The binder covers a mostly helical face of its target, where a greasy strip of leucines and alanines runs between acidic and basic side chains. The target is CATRA-Associated Small Protein domain-containing protein from the bacterium Frankia, and the binder is a nanobody, a single antibody domain that makes contact largely through three loops, CDR1 to CDR3. Every structure and every verdict below was computed, not measured in a laboratory.

Target sequence: MHFGGGMIDEQIREEALDVLHSALDWETTPGIWSRVSRTLQSLQLAVDAEDSGAVKELTRVLEDLRLDSGRGNDAGKDSGTKATGVVRERLTDTIHKLGK

Starting nanobody sequence: DVQLQASGGGSVQAGGSLRLSCVASQNISRFSILGWYRQVPGSQRERVALIFNDDLLYAGSVEGRFTISRDNAKNSIYLQMNNLKPEDSAVYYCRALGSGDYWGQGTQVTVSS

Here is the predicted structure of the unmutated complex.
């Protein structure tokens, strides 16, 4: 644990912030955004508990959802959109919890 | 040190069901994440299902077909697998993550078409 800060490992925090900032620019389907939203709820709890292991694993879940979005290829499906509403709020809230 | 013992694998035809069990040597309530992962030879281990607090998170490929659960009294984690498909064939590993990172030895699931 580092002095003057939370107990979340700095490398894990930086990796989570990188993914979260990237997610603000993702364009994907409502189904993927719903799964992102559930994952963000769990991630916020992990951050509040200062549980570095959970933060790392849930960050990896978010990365997998980005890959699932690419795998689904939206060329013949619903147009992808950026996060809005509750999902966007959870993204920005989570970034603020982890950031300075 | 925590030991996890996975069981319940086997062979089943497509459309069938299996229930995997994982018994921990210590109280599973101490772990922040409990989960099931799977691996096909030559591939990286992939996440199948997780429990974090009261939230359940599933891989897209198994959502609606698989159910992860826990029984704290039995120190056990379960994976109910319904409507199995050949692509579900893999070695399944349970995991307990918290103040340590522990894995079961794996149990083979084989789904024939």
């Amino acid at each position: 644990m580092h002095f003057g800060g939370g107990m979340i490992d700095e490398q894990i925090r930086e990796e989570a912030l990188d993914v979260l900032h990237s997610a603000l620019d993702w364009e994907t389907t409502p189904g993927i955004w719903s799964r992102v939203s559930r994952t963000l709820q769990s991630l916020q709890l992990a951050v509040d508990a200062e549980d570095s292991g959970a933060v790392k694993e849930l960050t990896r879940v978010l990365e997998d959802l980005r890959l699932d979005s690419g795998r689904g290829n939206d060329a013949g499906k619903d147009s992808g959109t950026k996060a809005t509403g509750v999902v966007r709020e959870r993204l920005t809230d989570t970034i603020h919890k982890l950031g300075k | 040190d925590v030991q996890l013992q996975a069981s319940g694998g086997g062979s089943v035809q497509a459309g069938g069901s299996l229930r995997l069990s994982c018994v921990a040597s210590q109280n599973i309530s101490r772990f922040s994440i409990l989960g099931w992962y799977r691996q096909v030879p030559g591939s990286q281990r992939e996440r199948v299902a997780l429990i974090f607090n009261d939230d359940l998170l599933y891989a897209g490929s198994v959502e609606g077909r698989f159910t992860i659960s826990r029984d704290n009294a039995k120190n056990s984690i379960y994976l109910q697998m319904n409507n199995l498909k050949p692509e579900d064939s893999a070695v399944y590993y349970c995991r307990a993550l918290g103040s340590g990172d522990y894995w079961g030895q794996g149990t083979q699931v084989t789904v024939s078409s």

Residues were numbered sequentially along each chain. In the starting model, binder Phe52 in CDR2 lay on target Ser42, Leu45, Ala46, Ala54 and Leu58. Around it, binder Ser32 (CDR1) hydrogen-bonded to target Asp51, binder Arg95 (CDR3) and Arg47 (framework) formed salt bridges with target Glu57, and binder Glu63 (framework) paired with target Arg35. Each mutant was built on the working design, meaning the best one so far.

The first mutant was Asn53→Arg, in CDR2. Binding to the target under this mutation was predicted to be improved, so it joined the working design. Asn53 had only grazed target Leu45, whereas Arg53 packed against it. The likely reason is size: the longer side chain could cover more of the leucine.

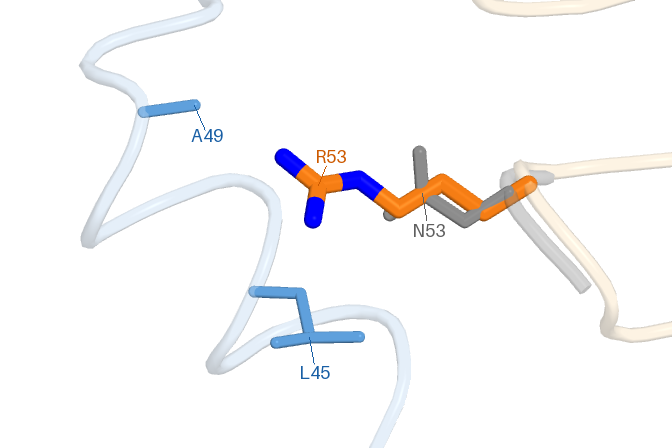
Asn53→Arg beside target Leu45 and Ala49, with the old side chain in gray, the new one in orange and the target's residues in blue. Here and below, any dashes link polar atoms that lie close in one sampled model; the text counts only contacts that most of the models share.

Next came Ser32→Asp/Ile33→Leu/Leu97→Ile, spanning CDR1 and CDR3. The interface score for this mutant was predicted to be much worse than that of the working design, which stayed unchanged. Leu33 and Ile97 still packed on the target, around Ala54 and Gly53. Asp32, however, replaced a hydrogen bond to target Asp51 with a second negative charge, and repulsion there probably hurt.

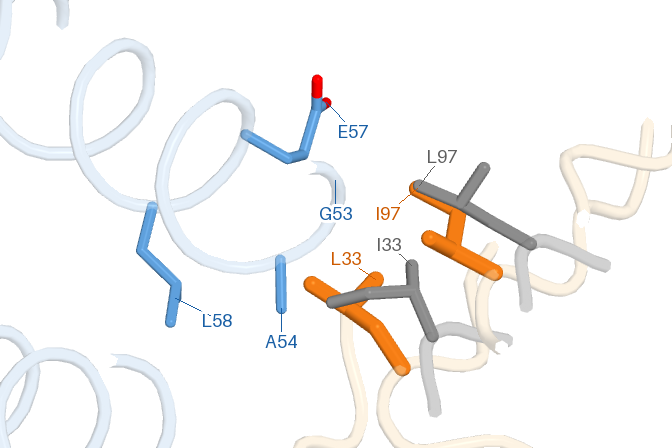
Ile33→Leu and Leu97→Ile near target Gly53, Ala54, Glu57 and Leu58.

Leu97→Glu tested CDR3 alone. With it, the binder was expected to bind far less tightly, and the mutation was dropped. Leu97 had packed on target Gly53, while Glu97 made only faint contact with Gly53 and Ala54. A charged side chain probably suited this spot poorly, with the acidic Glu57 of the target close by.

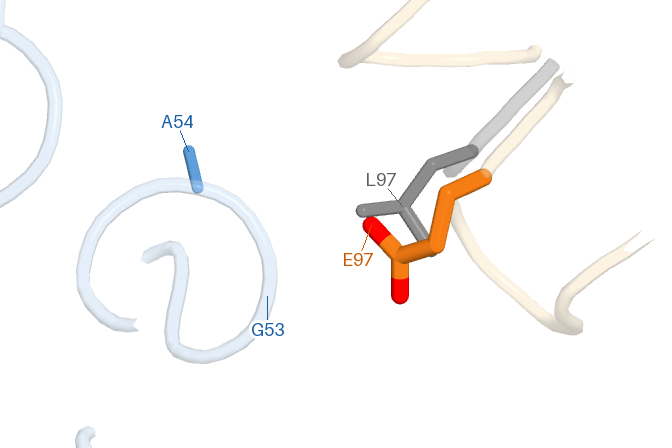
Leu97→Glu near target Gly53 and Ala54.

The following mutant was Ser32→Pro/Arg53→Thr/Leu56→Thr. As far as binding the target went, it was predicted to be strongly detrimental, and the working design stood. The model gave no trustworthy placement, so new contacts could not be read. Proline has no hydroxyl with which to replace serine's hydrogen bond to target Asp51, and threonine is shorter than the arginine that had covered Leu45; either loss may have contributed.

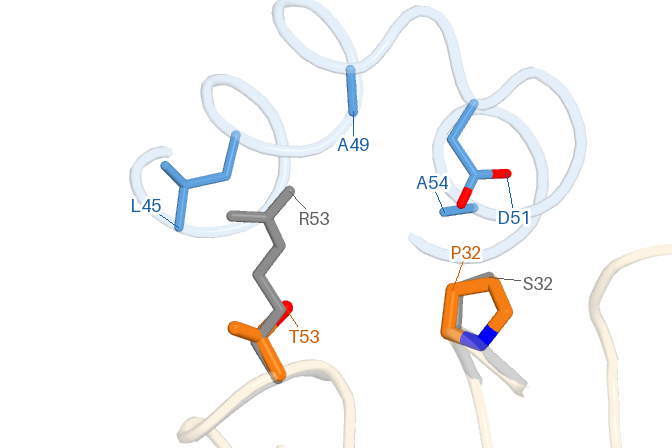
Ser32→Pro and Arg53→Thr laid onto the earlier design's pose, near target Leu45, Ala49, Asp51 and Ala54.

Arg53→Ile/Asp54→Gln/Leu56→Arg changed three neighbors in CDR2. For this mutant, affinity was predicted to be decreased relative to the working design, though not drastically, and nothing was carried forward. Ile53 still packed on target Leu45. Asp54 and Leu56 had both brushed target Arg38, and their replacements held no steady contact. Arg56 may have been repelled by that like-charged arginine.

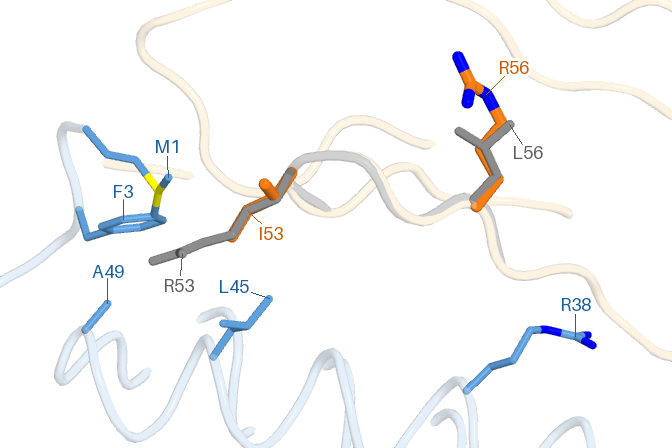
Arg53→Ile and Leu56→Arg near target Met1, Phe3, Arg38, Leu45 and Ala49.

Phe52→Asp/Arg53→His/Arg95→Lys followed. Binding to the target under these mutations was predicted to be severely impaired, so they were set aside. No reliable pose emerged. Phe52 had sat in the middle of the greasy strip, and a charged aspartate would be expected to fit badly among leucines and alanines. The effects of the other two changes could not be separated from it.

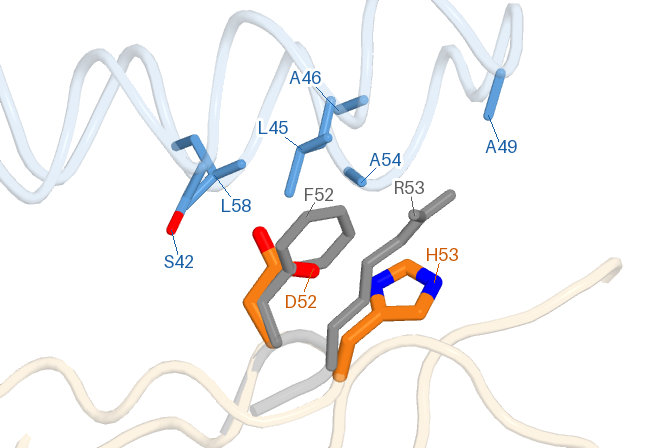
Phe52→Asp and Arg53→His laid onto the earlier design's pose, near target Ser42, Leu45, Ala46, Ala49, Ala54 and Leu58.

Asp55→Phe/Leu56→Gln/Tyr58→Phe again altered CDR2. The interface score for this mutant was predicted to be better than that of the working design, and all three mutations were kept. Asp55 had hydrogen-bonded to target Ser42; Phe55 instead packed across Arg38, Gln41, Ser42 and Leu45. Gln56 grazed Arg38 as Leu56 had, and residue 58 kept its backbone hydrogen bond to Arg35. The broad aromatic surface of Phe55 is a plausible source of the gain, though the three changes were not tested apart.

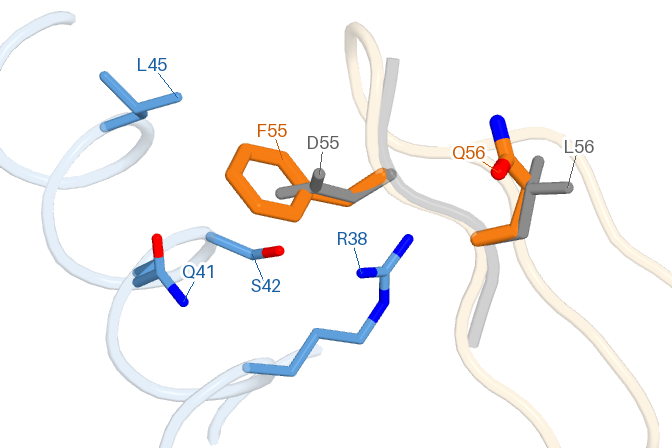
Asp55→Phe and Leu56→Gln near target Arg38, Gln41, Ser42 and Leu45.

Next was Ser32→Leu/Phe55→Leu/Phe58→Leu. With these mutations, the binder was expected to bind far less tightly, and the working design was retained. Leu32 packed on target Asp51 but lost the hydrogen bond, Leu55 reached only Gln41, and Leu58 merely grazed Arg35. Leucine is smaller than phenylalanine and lacks its flat ring, which may explain the shrunken contact at position 55.

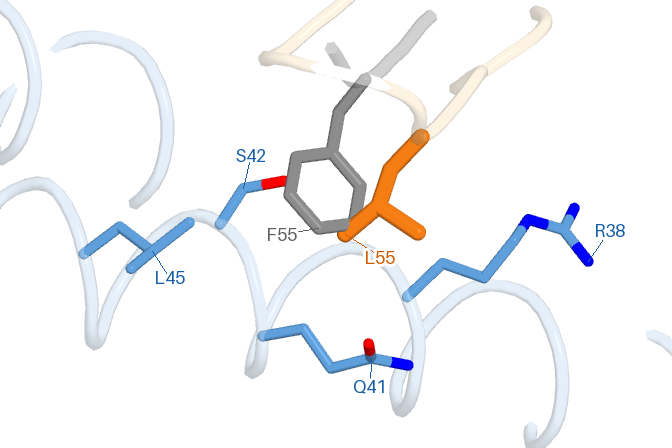
Phe55→Leu near target Arg38, Gln41, Ser42 and Leu45.

Leu50→Tyr/Phe55→Asn/Leu97→Ala touched both CDR2 and CDR3. As far as binding the target went, this mutant was predicted to be strongly detrimental, and it was rejected. Its pose was too uncertain to interpret. Asparagine and alanine are both smaller than the side chains they replaced, so lost greasy contact is a reasonable suspicion.

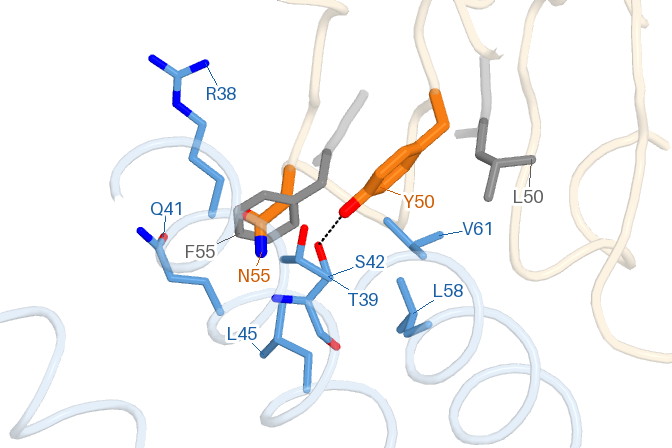
Leu50→Tyr and Phe55→Asn near target Arg38, Thr39, Gln41, Ser42, Leu45, Leu58 and Val61.

Leu50→Ala/Phe58→Ser/Leu97→Trp came next. Affinity was predicted to be greatly decreased relative to the working design, which went forward untouched. Again the model could not settle on a pose. Leu97 had rested against target Gly53, and the much bulkier tryptophan may have been too large for that space.

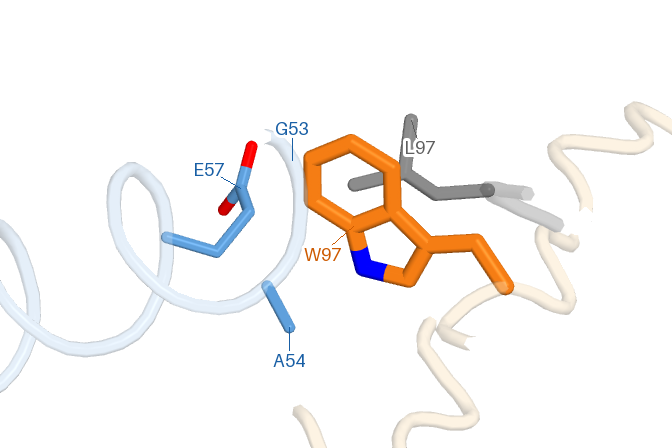
Leu97→Trp near target Gly53, Ala54 and Glu57.

In Ser32→Asn/Phe55→Tyr/Leu57→Asp, one CDR1 and two CDR2 residues changed. Binding to the target under these mutations was predicted to be severely impaired, and none was adopted. Asn32 kept the hydrogen bond to target Asp51, and Tyr55 gained one to Thr39. But Asp57 left Arg38 for Val61, a poor partner for a charged group, and binder Arg47 lost its salt bridge with Glu57. The three effects remained entangled.

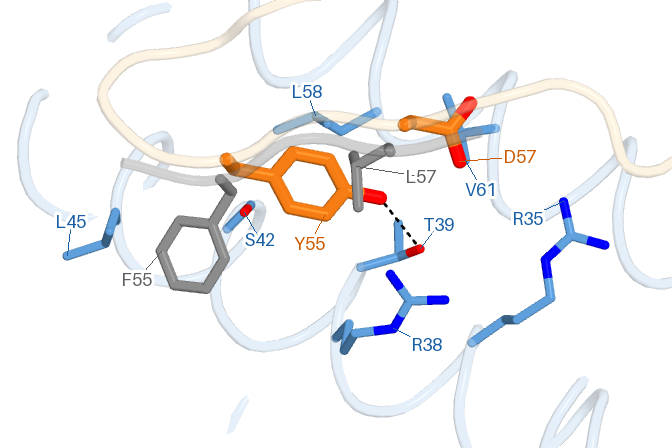
Phe55→Tyr and Leu57→Asp near target Arg35, Arg38, Thr39, Ser42, Leu45, Leu58 and Val61.

Ala59→Glu stood alone, at the end of CDR2. Its interface score was predicted to be worse than that of the working design, so alanine stayed. Glu59 only skimmed target Arg35, just as Ala59 had, despite the opposite charges. Phe55 lost its packing on Ser42, but the contacts give no clear reason for the decline.

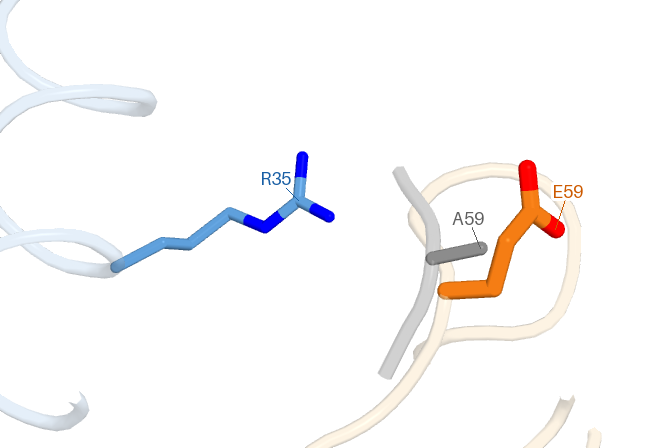
Ala59→Glu near target Arg35.

Gln56→Arg/Phe58→Asp/Arg95→Pro followed. With these mutations, the binder was expected to bind far less tightly, and they were discarded. The backbone of Arg56 hydrogen-bonded to target Arg38, and that of Asp58 still bonded to Arg35. Pro95, though, held no steady contact. It carries no charge to pair with Glu57, a likely part of the loss.

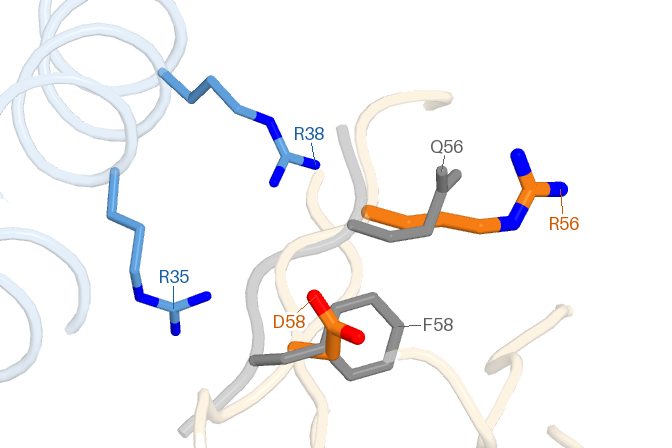
Gln56→Arg and Phe58→Asp near target Arg35 and Arg38.

Ser32→Asn was then tried by itself. As far as binding the target went, it was predicted to be strongly detrimental, and serine was kept. Asn32 preserved the hydrogen bond to target Asp51 and even packed on it, so the listed contacts do not explain the drop. The result does suggest that this change alone could have sunk the earlier trio containing it.

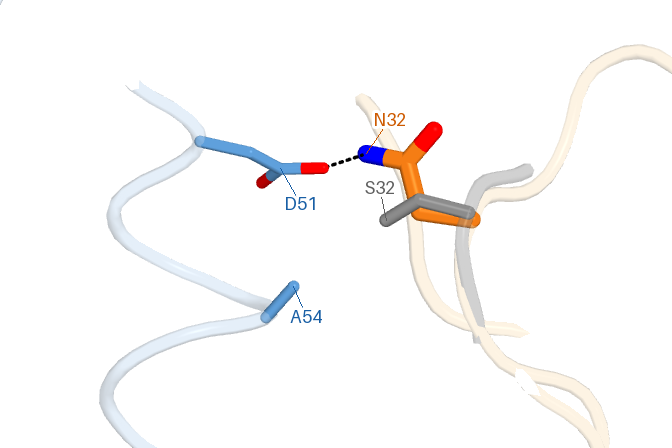
Ser32→Asn near target Asp51 and Ala54.

Leu50→Val/Phe52→Gly/Leu97→Ile was next. Affinity was predicted to be greatly decreased relative to the working design, which remained in place. No dependable pose was found. Glycine has no side chain with which to cover the greasy strip that Phe52 had occupied, the likeliest weakness.

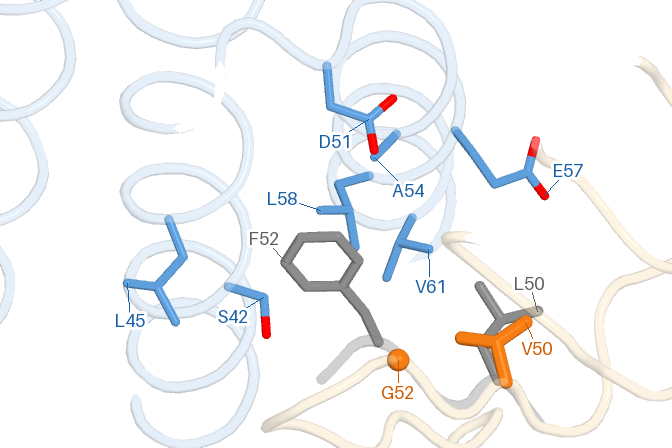
Leu50→Val and Phe52→Gly laid onto the earlier design's pose, near target Ser42, Leu45, Asp51, Ala54, Glu57, Leu58 and Val61.

Leu50→Ile/Phe52→His/Asp54→Ser again addressed CDR2. Binding to the target under these mutations was predicted to be improved, and all three were carried forward. His52 kept packing on target Leu45, Ala46 and Leu58, gave up Ala54, and hydrogen-bonded to Ser42. Ile50 made only light contact, and Ser54, like Asp54, had no steady partner. Histidine's mix of aromatic and polar character may suit this spot, but the trio was never separated.

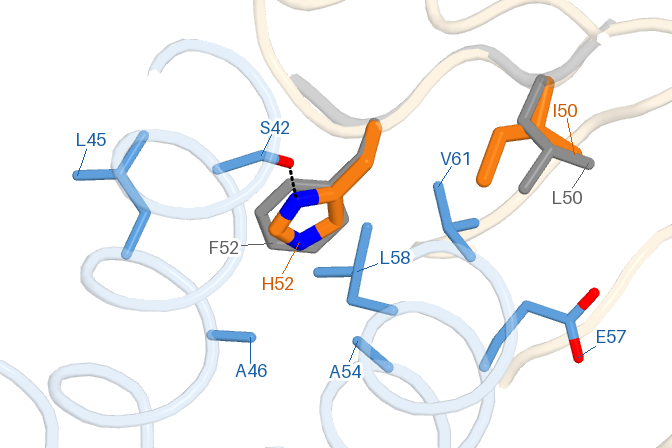
Leu50→Ile and Phe52→His near target Ser42, Leu45, Ala46, Ala54, Glu57, Leu58 and Val61.

That mutant was the best design overall, predicted to be far better than the starting nanobody: DVQLQASGGGSVQAGGSLRLSCVASQNISRFSILGWYRQVPGSQRERVAIIHRSFQLFAGSVEGRFTISRDNAKNSIYLQMNNLKPEDSAVYYCRALGSGDYWGQGTQVTVSS

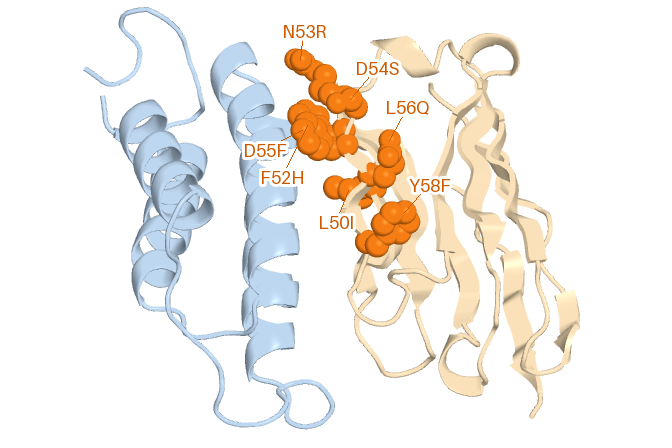
The whole final complex, with the target in pale blue, the binder in pale orange and the side chains that differ from the start as orange spheres.

For this target, the predictions favored a CDR2 that covers the greasy strip. Position 53 did better with a long arginine than with asparagine. Position 55 appeared to want phenylalanine: leucine, asparagine and tyrosine all appeared in losing mutants, though never alone. Position 52 worked with phenylalanine or histidine, while aspartate and glycine appeared only in failed combinations.

At the edges, the predictions favored keeping Ser32 opposite target Asp51, since even asparagine alone was costly. Leu97 should stay greasy and moderate in size; glutamate failed alone, and no combination replacing this leucine succeeded. Arg95 and Arg47 supply positive charge for target Glu57, and Glu63 supplies negative charge for Arg35. Position 58 bonds through its backbone, yet phenylalanine was the only replacement for tyrosine that was carried forward. The predictions also advised against glutamate at position 59 and, less certainly, against arginine at position 56, near target Arg38.